The target is a nucleotidyltransferase family protein from Parabacteroides.

Target sequence: MYIQQAIRKDVNRFTTICREHGIKTLYAFGSSVTDQFNPETSDIDLLVEMEDMEPMERGEKLLSLWDKLEAFFHRKVDLLTQKATTNPFLLQSINVTKLLLYDNQRKKVLI

Starting minibinder sequence: MTKEEIFEALSNPELREELIDELLTYLRRHTSAPDVSRREARRIITLWIIVDFDEVSMKKLLKKLDFDDEEVDNILNWLFKTAEKLASR

Co-folded model of the target and the binder:
């Protein structure tokens, strides 16, 4: 899969990005993890859960994370949070397709 | 409308998606961003939720997204007014 190969090319940078932004977990989902992903045109869909922190810090870190992930993947990233994922069609798509990329409890990229 | 009431209303996924669509229309018509995408409108709503609807935090984030001071105030006032309107239906 494209997303796994892209991360493997520079796993240390990806891990550093995740650690610096207070992430509990990061998942890829939807077409980003399917055969429908087009490396030349597709956006990457990610779901993030952040650690507890002050609202301003959470907001700043989310915005920074968004920019850093777009730079890392050289393409647009659609970054969703647990709080923002109550759409039932989106939740179904996430649950069917989600791929764990980072888990702070394991302190490693898991692909 | 209290922050708790807004949070409760926005836990309804259909209402949240409707707010995103209305924000997209607002941004295209009333700000310096006529080409804004639905993804960017969703990004703004996501930020509003992640900062627990805190006005000071949200104004700072909107400025980082290159909206000017007048636009920031107008967007934030519009968000609270529109969320209240949608929740009351």
């Amino acid at each position: 899969m494209y997303i796994q190969q892209a991360i493997r090319k520079d796993v240390n940078r990806f891990t550093t990005i995740c650690r610096e932004h207070g992430i509990k977990t990061l998942y890829a989902f939807g077409s980003s993890v399917t055969d429908q992903f087009n490396p030349e045109t597709s956006d990457i869909d990610l779901l993030v859960e952040m650690e507890d922190m002050e609202p301003m810090e959470r907001g700043e870190k989310l915005l920074s994370l968004w920019d850093k992930l777009e730079a890392f993947f050289h393409r647009k990233v659609d970054l969703l949070t647990q709080k923002a994922t109550t759409n039932p069609f989106l939740l179904q798509s996430i649950n069917v397709t989600k791929l764990l990329l980072y888990d702070n409890q394991r302190k490693k990229v898991l692909i | 409308m209290t922050k708790e009431e807004i949070f409760e209303a926005l836990s309804n996924p259909e209402l949240r998606e409707e707010l995103i669509d209305e924000l997209l229309t607002y941004l295209r018509r009333h700000t310096s961003a006529p080409d804004v995408s639905r993804r960017e409108a969703r990004r703004i709503i996501t930020l509003w939720i992640i900062v627990d609807f805190d006005e000071v935090s949200m104004k700072k984030l909107l400025k980082k997204l290159d909206f000017d001071d007048e636009e920031v105030d107008n967007i934030l006032n519009w968000l609270f007014k529109t969320a209240e309107k949608l929740a009351s239906r």

All structures and binding outcomes described here came from computational prediction, not from measurement.

## Design 1: Pro13 and Ile49

The binder received aspartate in place of Pro13, in helix 2, and asparagine in place of Ile49, in helix 3. The proline had rested against the target's Asn87, while the isoleucine only grazed target Lys83.

The calculation favored this design, and it became the parent on which further edits were made. Asp13 kept the packing and added hydrogen bonds to target Thr85 and Asn87, whereas Asn49 stayed marginal. A carboxylate plausibly suited this polar loop, although neither edit was tested alone.

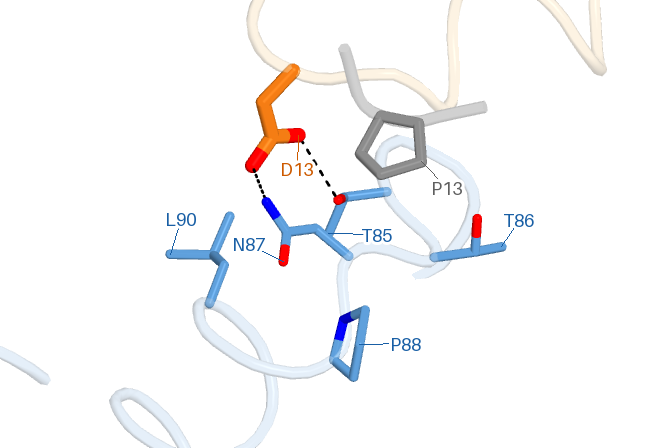
Aspartate in place of Pro13 near target Thr85 and Asn87, with the old side chain gray, the new one orange and target residues blue. The close-ups each come from a single predicted structure, whose polar contacts are dashed; the text goes by what most predictions agree on, which may be fewer bonds.

## Design 2: Asp52

Asparagine was put in place of Asp52, a binder loop residue that formed salt bridges with target Arg58 and Lys83.

Computed binding went down, and the parent was kept. Asn52 made just a hydrogen bond to Arg58. The amide is similar in size but uncharged, so the two basic neighbors probably called for a negative charge.

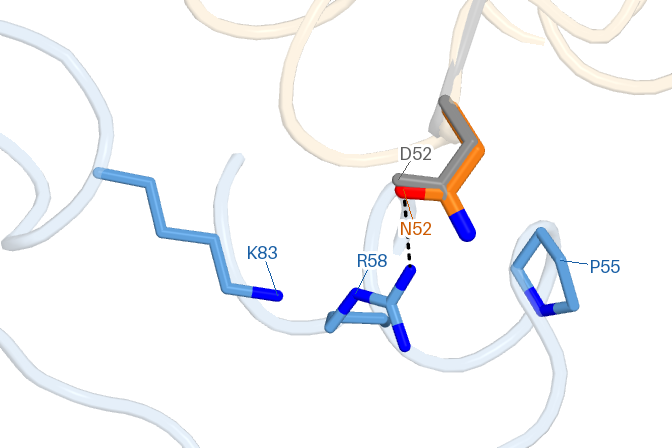
Asparagine in place of Asp52, with target Arg58 and Lys83.

## Design 3: Ser11 and Arg39

This design carried alanine in place of Ser11, in helix 1, and glutamate in place of Arg39, in helix 3. The serine had touched target Thr86, and the arginine had lain against the like-charged target Lys76.

It underperformed in silico and was dropped. Ala11 hydrogen-bonded to Thr86 through its backbone. Glu39 still packed against Lys76 but sat near target Glu70, so the charge reversal may simply have exchanged one repulsion for another.

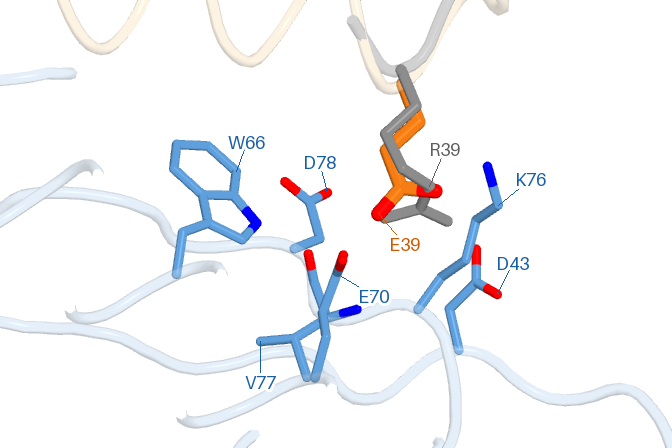
Glutamate in place of Arg39, with target Glu70, Lys76 and Asp78.

## Design 4: Lys64

In helix 4, methionine was introduced in place of Lys64, which leaned on the target's Glu60.

The design ranked level with the parent and was not adopted. Met64 touched both Glu60 and Leu63 of the target, and the binder's Lys60 picked up a salt bridge to Glu60. The charge at position 64 appeared dispensable.

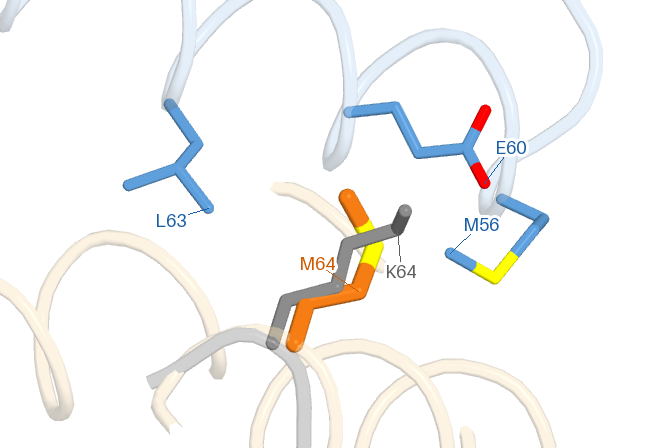
Methionine in place of Lys64, with target Glu60 and Leu63.

## Design 5: Ile50

The edit was leucine in place of Ile50. This helix 3 residue packed against target Arg58, Leu62 and Thr81 and hydrogen-bonded to Arg58 through its backbone.

Computed binding fell sharply, so isoleucine stayed. Leu50 kept the Arg58 and Leu62 contacts but lost Thr81, and binder Arg16 lost a hydrogen bond to the backbone of target Ala84. Leucine branches one carbon farther from the backbone, a shape that may have fitted this site badly.

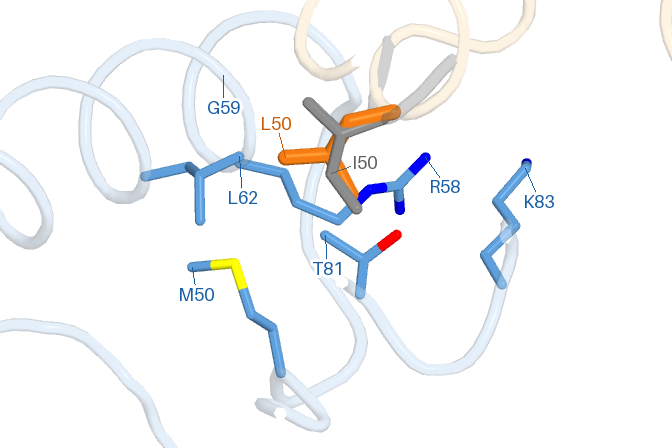
Leucine in place of Ile50, with target Arg58, Leu62 and Thr81.

## Design 6: Lys64

Arginine was tried in place of Lys64, the binder residue resting on target Glu60.

Predicted binding was essentially unchanged, and the parent stood. Arg64 formed a salt bridge with Glu60 and reached target Leu63. Ion pairs at a surface compete with water, which may be why this one brought no benefit.

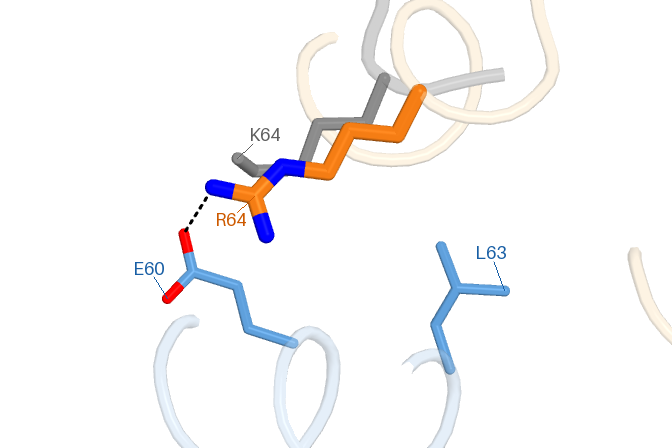
Arginine in place of Lys64, with target Glu60 and Leu63.

## Design 7: Arg43

Helix 3 received lysine in place of Arg43, which packed on target Trp66 and formed salt bridges with Asp67 and Glu70.

This was a better predicted binder and became the parent. Lys43 kept the Trp66 contact but neither salt bridge in this model, while the backbone of binder Ser11 gained a hydrogen bond to target Thr86. The contacts did not readily explain the improvement.

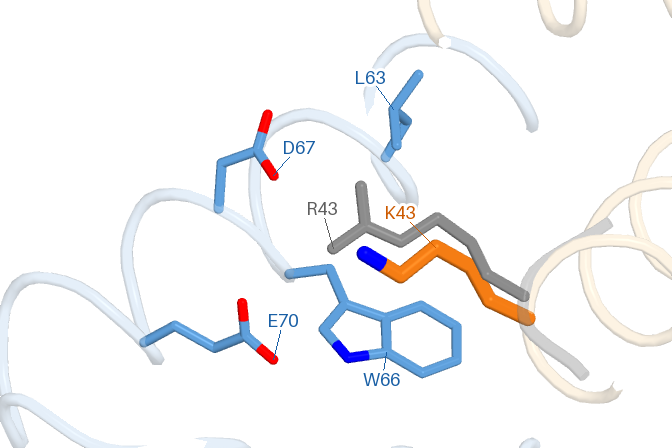
Lysine in place of Arg43, with target Trp66, Asp67 and Glu70.

## Design 8: Arg39, Asn49, Ile50 and Leu61

The edits were glutamine in place of Arg39, serine in place of Asn49, valine in place of Ile50 and tyrosine in place of Leu61. On the target, Arg39 now paired with Asp43 and Asp78, Asn49 brushed Lys83 and Ala84, Ile50 touched Arg58, Leu62, Thr81 and Lys83, and Leu61 covered Gly59 and Glu60.

The combination was disfavored by the calculation and set aside. Gln39 traded its salt bridges for hydrogen bonds, Ser49 made no lasting contact, Val50 lost Thr81 and Lys83, and Tyr61 shifted to target Leu63. Binder Leu47 and Leu65 also left the target's leucines. Poorer packing may have contributed, but no single edit could be blamed.

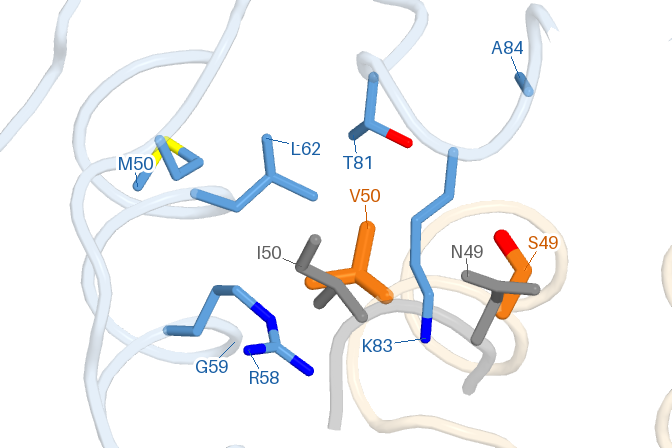
Valine in place of Ile50 and serine in place of Asn49, with target Arg58, Leu62, Thr81 and Lys83.

## Design 9: Lys60 and Lys64

Helix 4 took arginine in place of Lys60 and methionine in place of Lys64. The first lysine had touched target Met56, the second Glu60 and Leu63.

The calculation showed no real preference, so the parent remained. Arg60 added a salt bridge to target Glu60, and Met64 preserved the old packing. Once again, an extra ion pair with this glutamate seemed to be worth little.

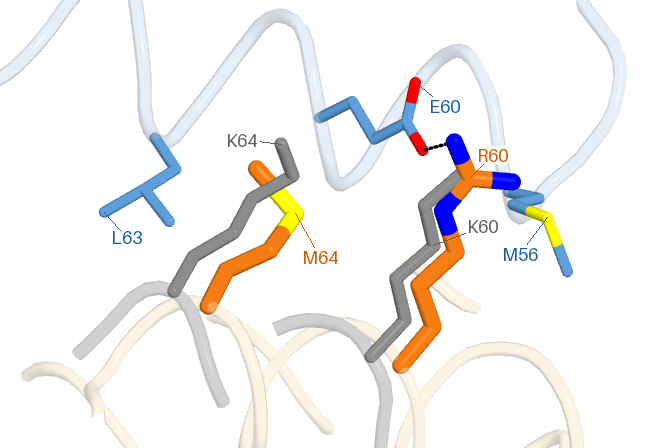
Arginine in place of Lys60 and methionine in place of Lys64, with target Met56, Glu60 and Leu63.

## Design 10: Glu14, Arg39, Ile50 and Ser57

The binder had lysine in place of Glu14, alanine in place of both Arg39 and Ile50, and phenylalanine in place of Ser57. Glu14 had no steady partner. Arg39 had bridged target Asp43 and Asp78, Ile50 had occupied the site beside Leu62, and Ser57, in helix 4, had touched Met56.

The design ranked far worse and was discarded. Lys14 made no steady contact, Ala39 lost both salt bridges, and Ala50 kept only its backbone hydrogen bond. Phe57 spread over target Met56, Gly59 and Glu60, while binder Leu61 lost Gly59. Crowding by the ring was one possible cause among several.

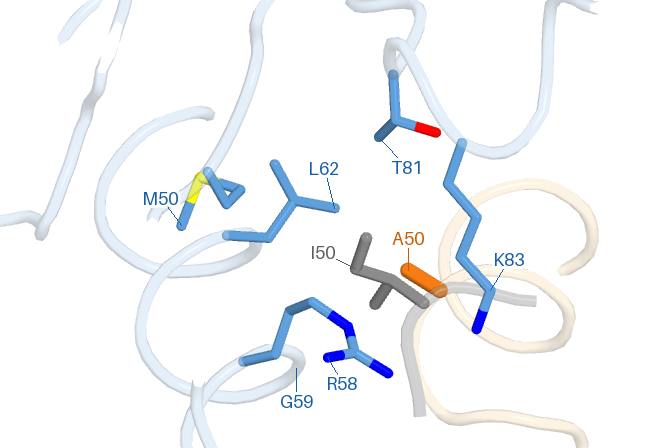
Alanine in place of Ile50, with target Arg58, Leu62 and Thr81.

## Design 11: Ser11, Arg16, Lys60 and Leu65

This design combined glutamine in place of Ser11, leucine in place of Arg16, asparagine in place of Lys60 and methionine in place of Leu65. The old residues had, respectively, made a backbone hydrogen bond to target Thr86, grazed Ala84, touched Met56 and packed on Leu63.

Computed binding went up, and all four edits passed into the new parent. Gln11 packed against and hydrogen-bonded to Thr86, Leu16 had no steady partner, Asn60 hydrogen-bonded to target Glu60, and Met65 stayed on Leu63. Binder Ser57 also gained a hydrogen bond to the backbone of Met56. The added polar contacts may have helped, though the credit could not be divided.

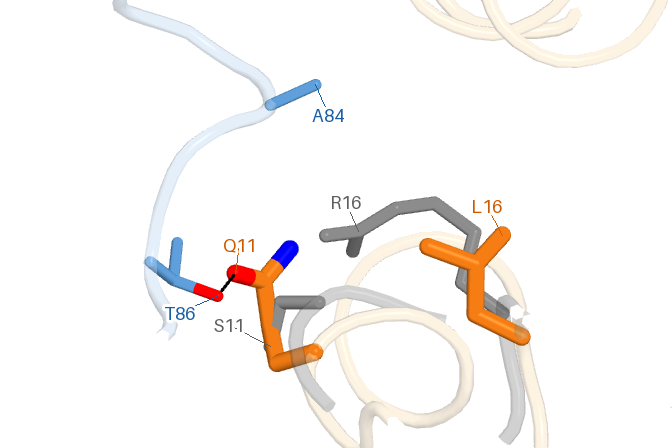
Glutamine in place of Ser11 and leucine in place of Arg16, with target Ala84 and Thr86.

## Design 12: Leu27 and Lys64

Valine in place of Leu27 accompanied methionine in place of Lys64. The leucine, in helix 2, had no stable target contact, and the lysine lay on target Glu60 and Leu63.

The result was a poorer predicted binder, which was not kept. Val27 remained off the interface and Met64 retained both contacts, but binder Leu61 lost target Leu63. Since Met64 had been neutral in earlier parents, suspicion fell on Val27, perhaps acting through the binder's own fold.

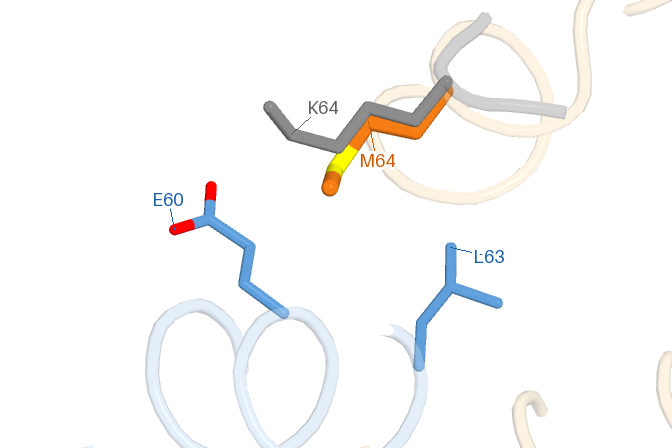
Methionine in place of Lys64, with target Glu60 and Leu63.

## Design 13: Ile50 and Asn60

The binder carried leucine in place of Ile50, which packed on target Arg58, Leu62 and Thr81, and glutamine in place of Asn60, which hydrogen-bonded to target Glu60.

The calculation strongly disfavored the pair, leaving the parent unchanged. Gln60 gave up the hydrogen bond and touched target Met56, and binder Ser57 lost its bond to that residue's backbone. Leu50 kept all of isoleucine's partners, yet its earlier result made it the likelier cause, suggesting a problem of shape rather than missing contacts.

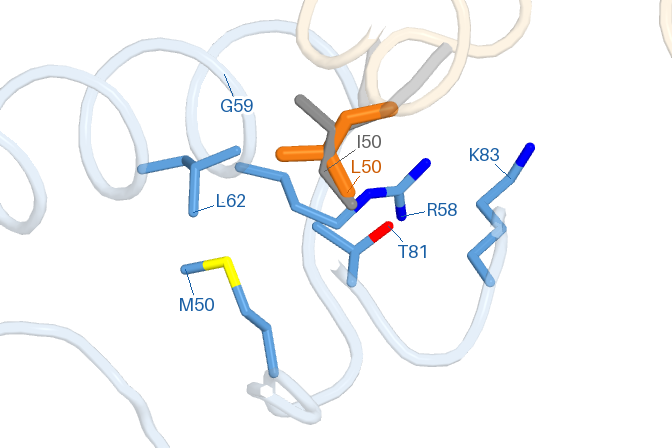
Leucine in place of Ile50, with target Arg58, Leu62 and Thr81.

## Design 14: Arg39, Leu47, Leu61 and Lys64

The edits were histidine in place of Arg39, isoleucine in place of Leu47, glutamine in place of Leu61 and alanine in place of Lys64. Arg39 had paired with target Asp43 and Asp78. The other three all touched target Leu63, with Leu47 also on Leu62, Leu61 on Gly59 and Glu60, and Lys64 on Glu60.

This design underperformed badly in silico and was abandoned. His39 made hydrogen bonds instead of salt bridges, and Ile47 kept its partners. Gln61 lost Leu63, which Ala64 scarcely reached. Both the lost charge and the thinner nonpolar cover could have mattered.

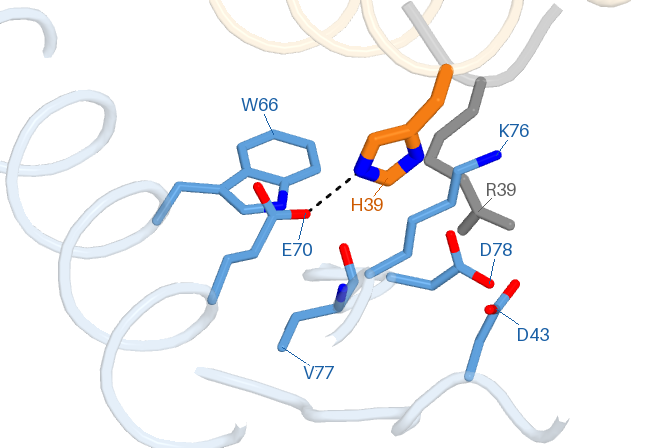
Histidine in place of Arg39, with target Asp43, Glu70 and Asp78.

## Design 15: Glu40

Aspartate was set in place of Glu40, a helix 3 residue with no persistent target contact.

Computed binding held steady, and the parent was retained. Asp40 likewise found no partner, so shortening the side chain while keeping its charge presumably left the interface alone.

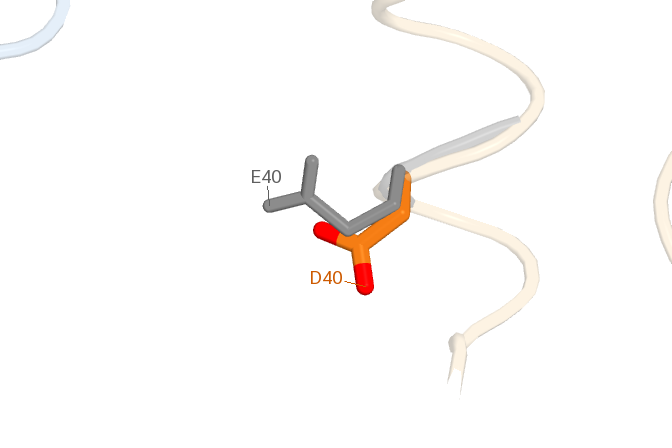
Aspartate in place of Glu40, with no target residue near enough to show.

## Design 16: Ser57

The sole edit was phenylalanine in place of Ser57, which packed on target Met56 and hydrogen-bonded to its backbone.

The design was a much poorer predicted binder and was not pursued. Phe57 touched target Met56, Gly59 and Glu60 but lost the hydrogen bond. Binder Val51 and Leu61 came off target Pro55 and Gly59, respectively. The ring probably wedged the helices apart, and it may also have accounted for much of the loss in design 10.

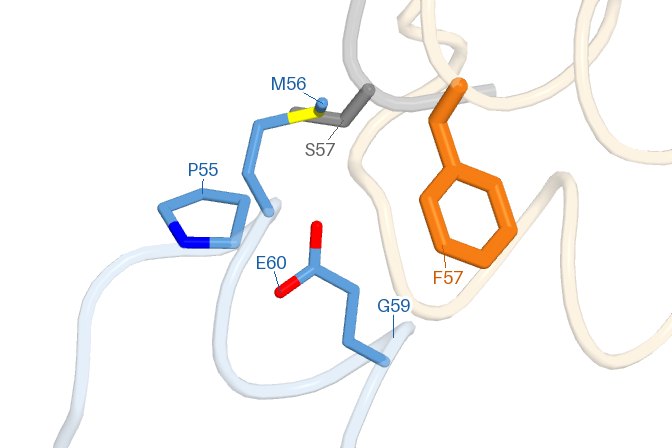
Phenylalanine in place of Ser57, with target Met56, Gly59 and Glu60.

## Design 17: Ile50

Alanine was tested alone in place of Ile50, removing most of the side chain that met target Arg58, Leu62 and Thr81.

The design ranked about the same as the parent, which was kept. Ala50 lost all that packing and retained only the backbone hydrogen bond to Arg58. The site apparently tolerated empty space better than leucine's differently placed bulk.

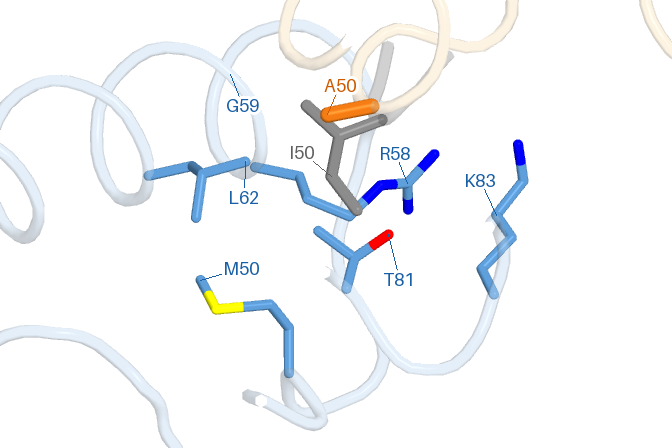
Alanine in place of Ile50, with target Arg58, Leu62 and Thr81.

## Design 18: Arg39, Lys43, Val51 and Val56

The binder received lysine in place of Arg39, glutamine in place of Lys43, leucine in place of Val51 and proline in place of Val56. On the target, Arg39 had bridged Asp43 and Asp78, Lys43 had met Trp66 and Asp67, Val51 had packed on Pro55, and Val56 had grazed Met56.

Computed binding dropped steeply, and the edits were not kept. No reliable bound arrangement emerged, so new contacts could not be assigned. Proline might have distorted helix 4, or the altered basic residues might have loosened helix 3 from the target.

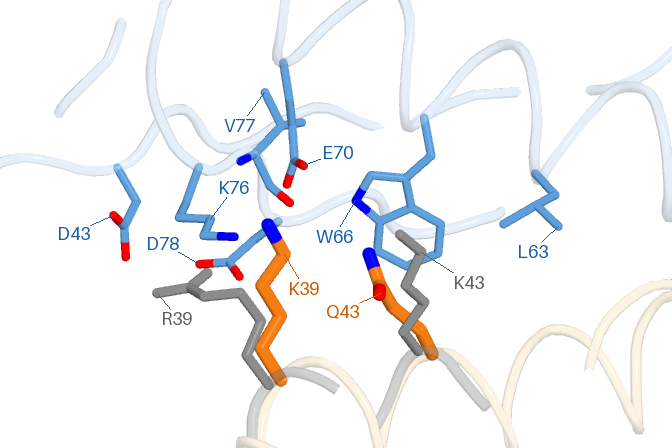
Lysine in place of Arg39 and glutamine in place of Lys43, overlaid on the parent's pose near target Asp43, Trp66 and Asp78.

## The final design and its interface

Design 11 was the best overall and ranked far better than the start, with a confidently predicted interface. It carried Gln11, Asp13, Leu16, Lys43, Asn49, Asn60 and Met65.

Final sequence: MTKEEIFEALQNDELLEELIDELLTYLRRHTSAPDVSRREARKIITLWNIVDFDEVSMKNLLKKMDFDDEEVDNILNWLFKTAEKLASR

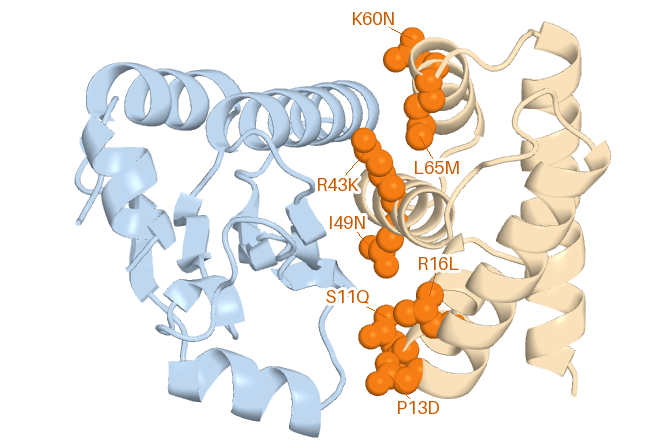
The final complex, with the target pale blue, the binder pale orange and side chains differing from the start as orange spheres.

The predictions favored a nonpolar center, with binder Leu47, Ile50, Val51, Leu61 and Met65 covering the target helix from Pro55 to Leu63. Around it, they favored an acid at position 52 for target Arg58 and Lys83, lysine over arginine at 43 beside Trp66, and a small side chain at 57 against Met56. Arg39, facing target Asp43 and Asp78, seemed worth keeping, although it was never edited alone. Polar residues at 11, 13, 49 and 60 hydrogen-bonded to target Thr86, Asn87, Lys83 and Glu60, respectively, but were favored only in combinations.

The clearest things to avoid, by the calculation, were leucine at position 50, where isoleucine and alanine both served, a bulky ring at 57, and loss of the charge at 52. Extra salt bridges to target Glu60 brought no predicted gain.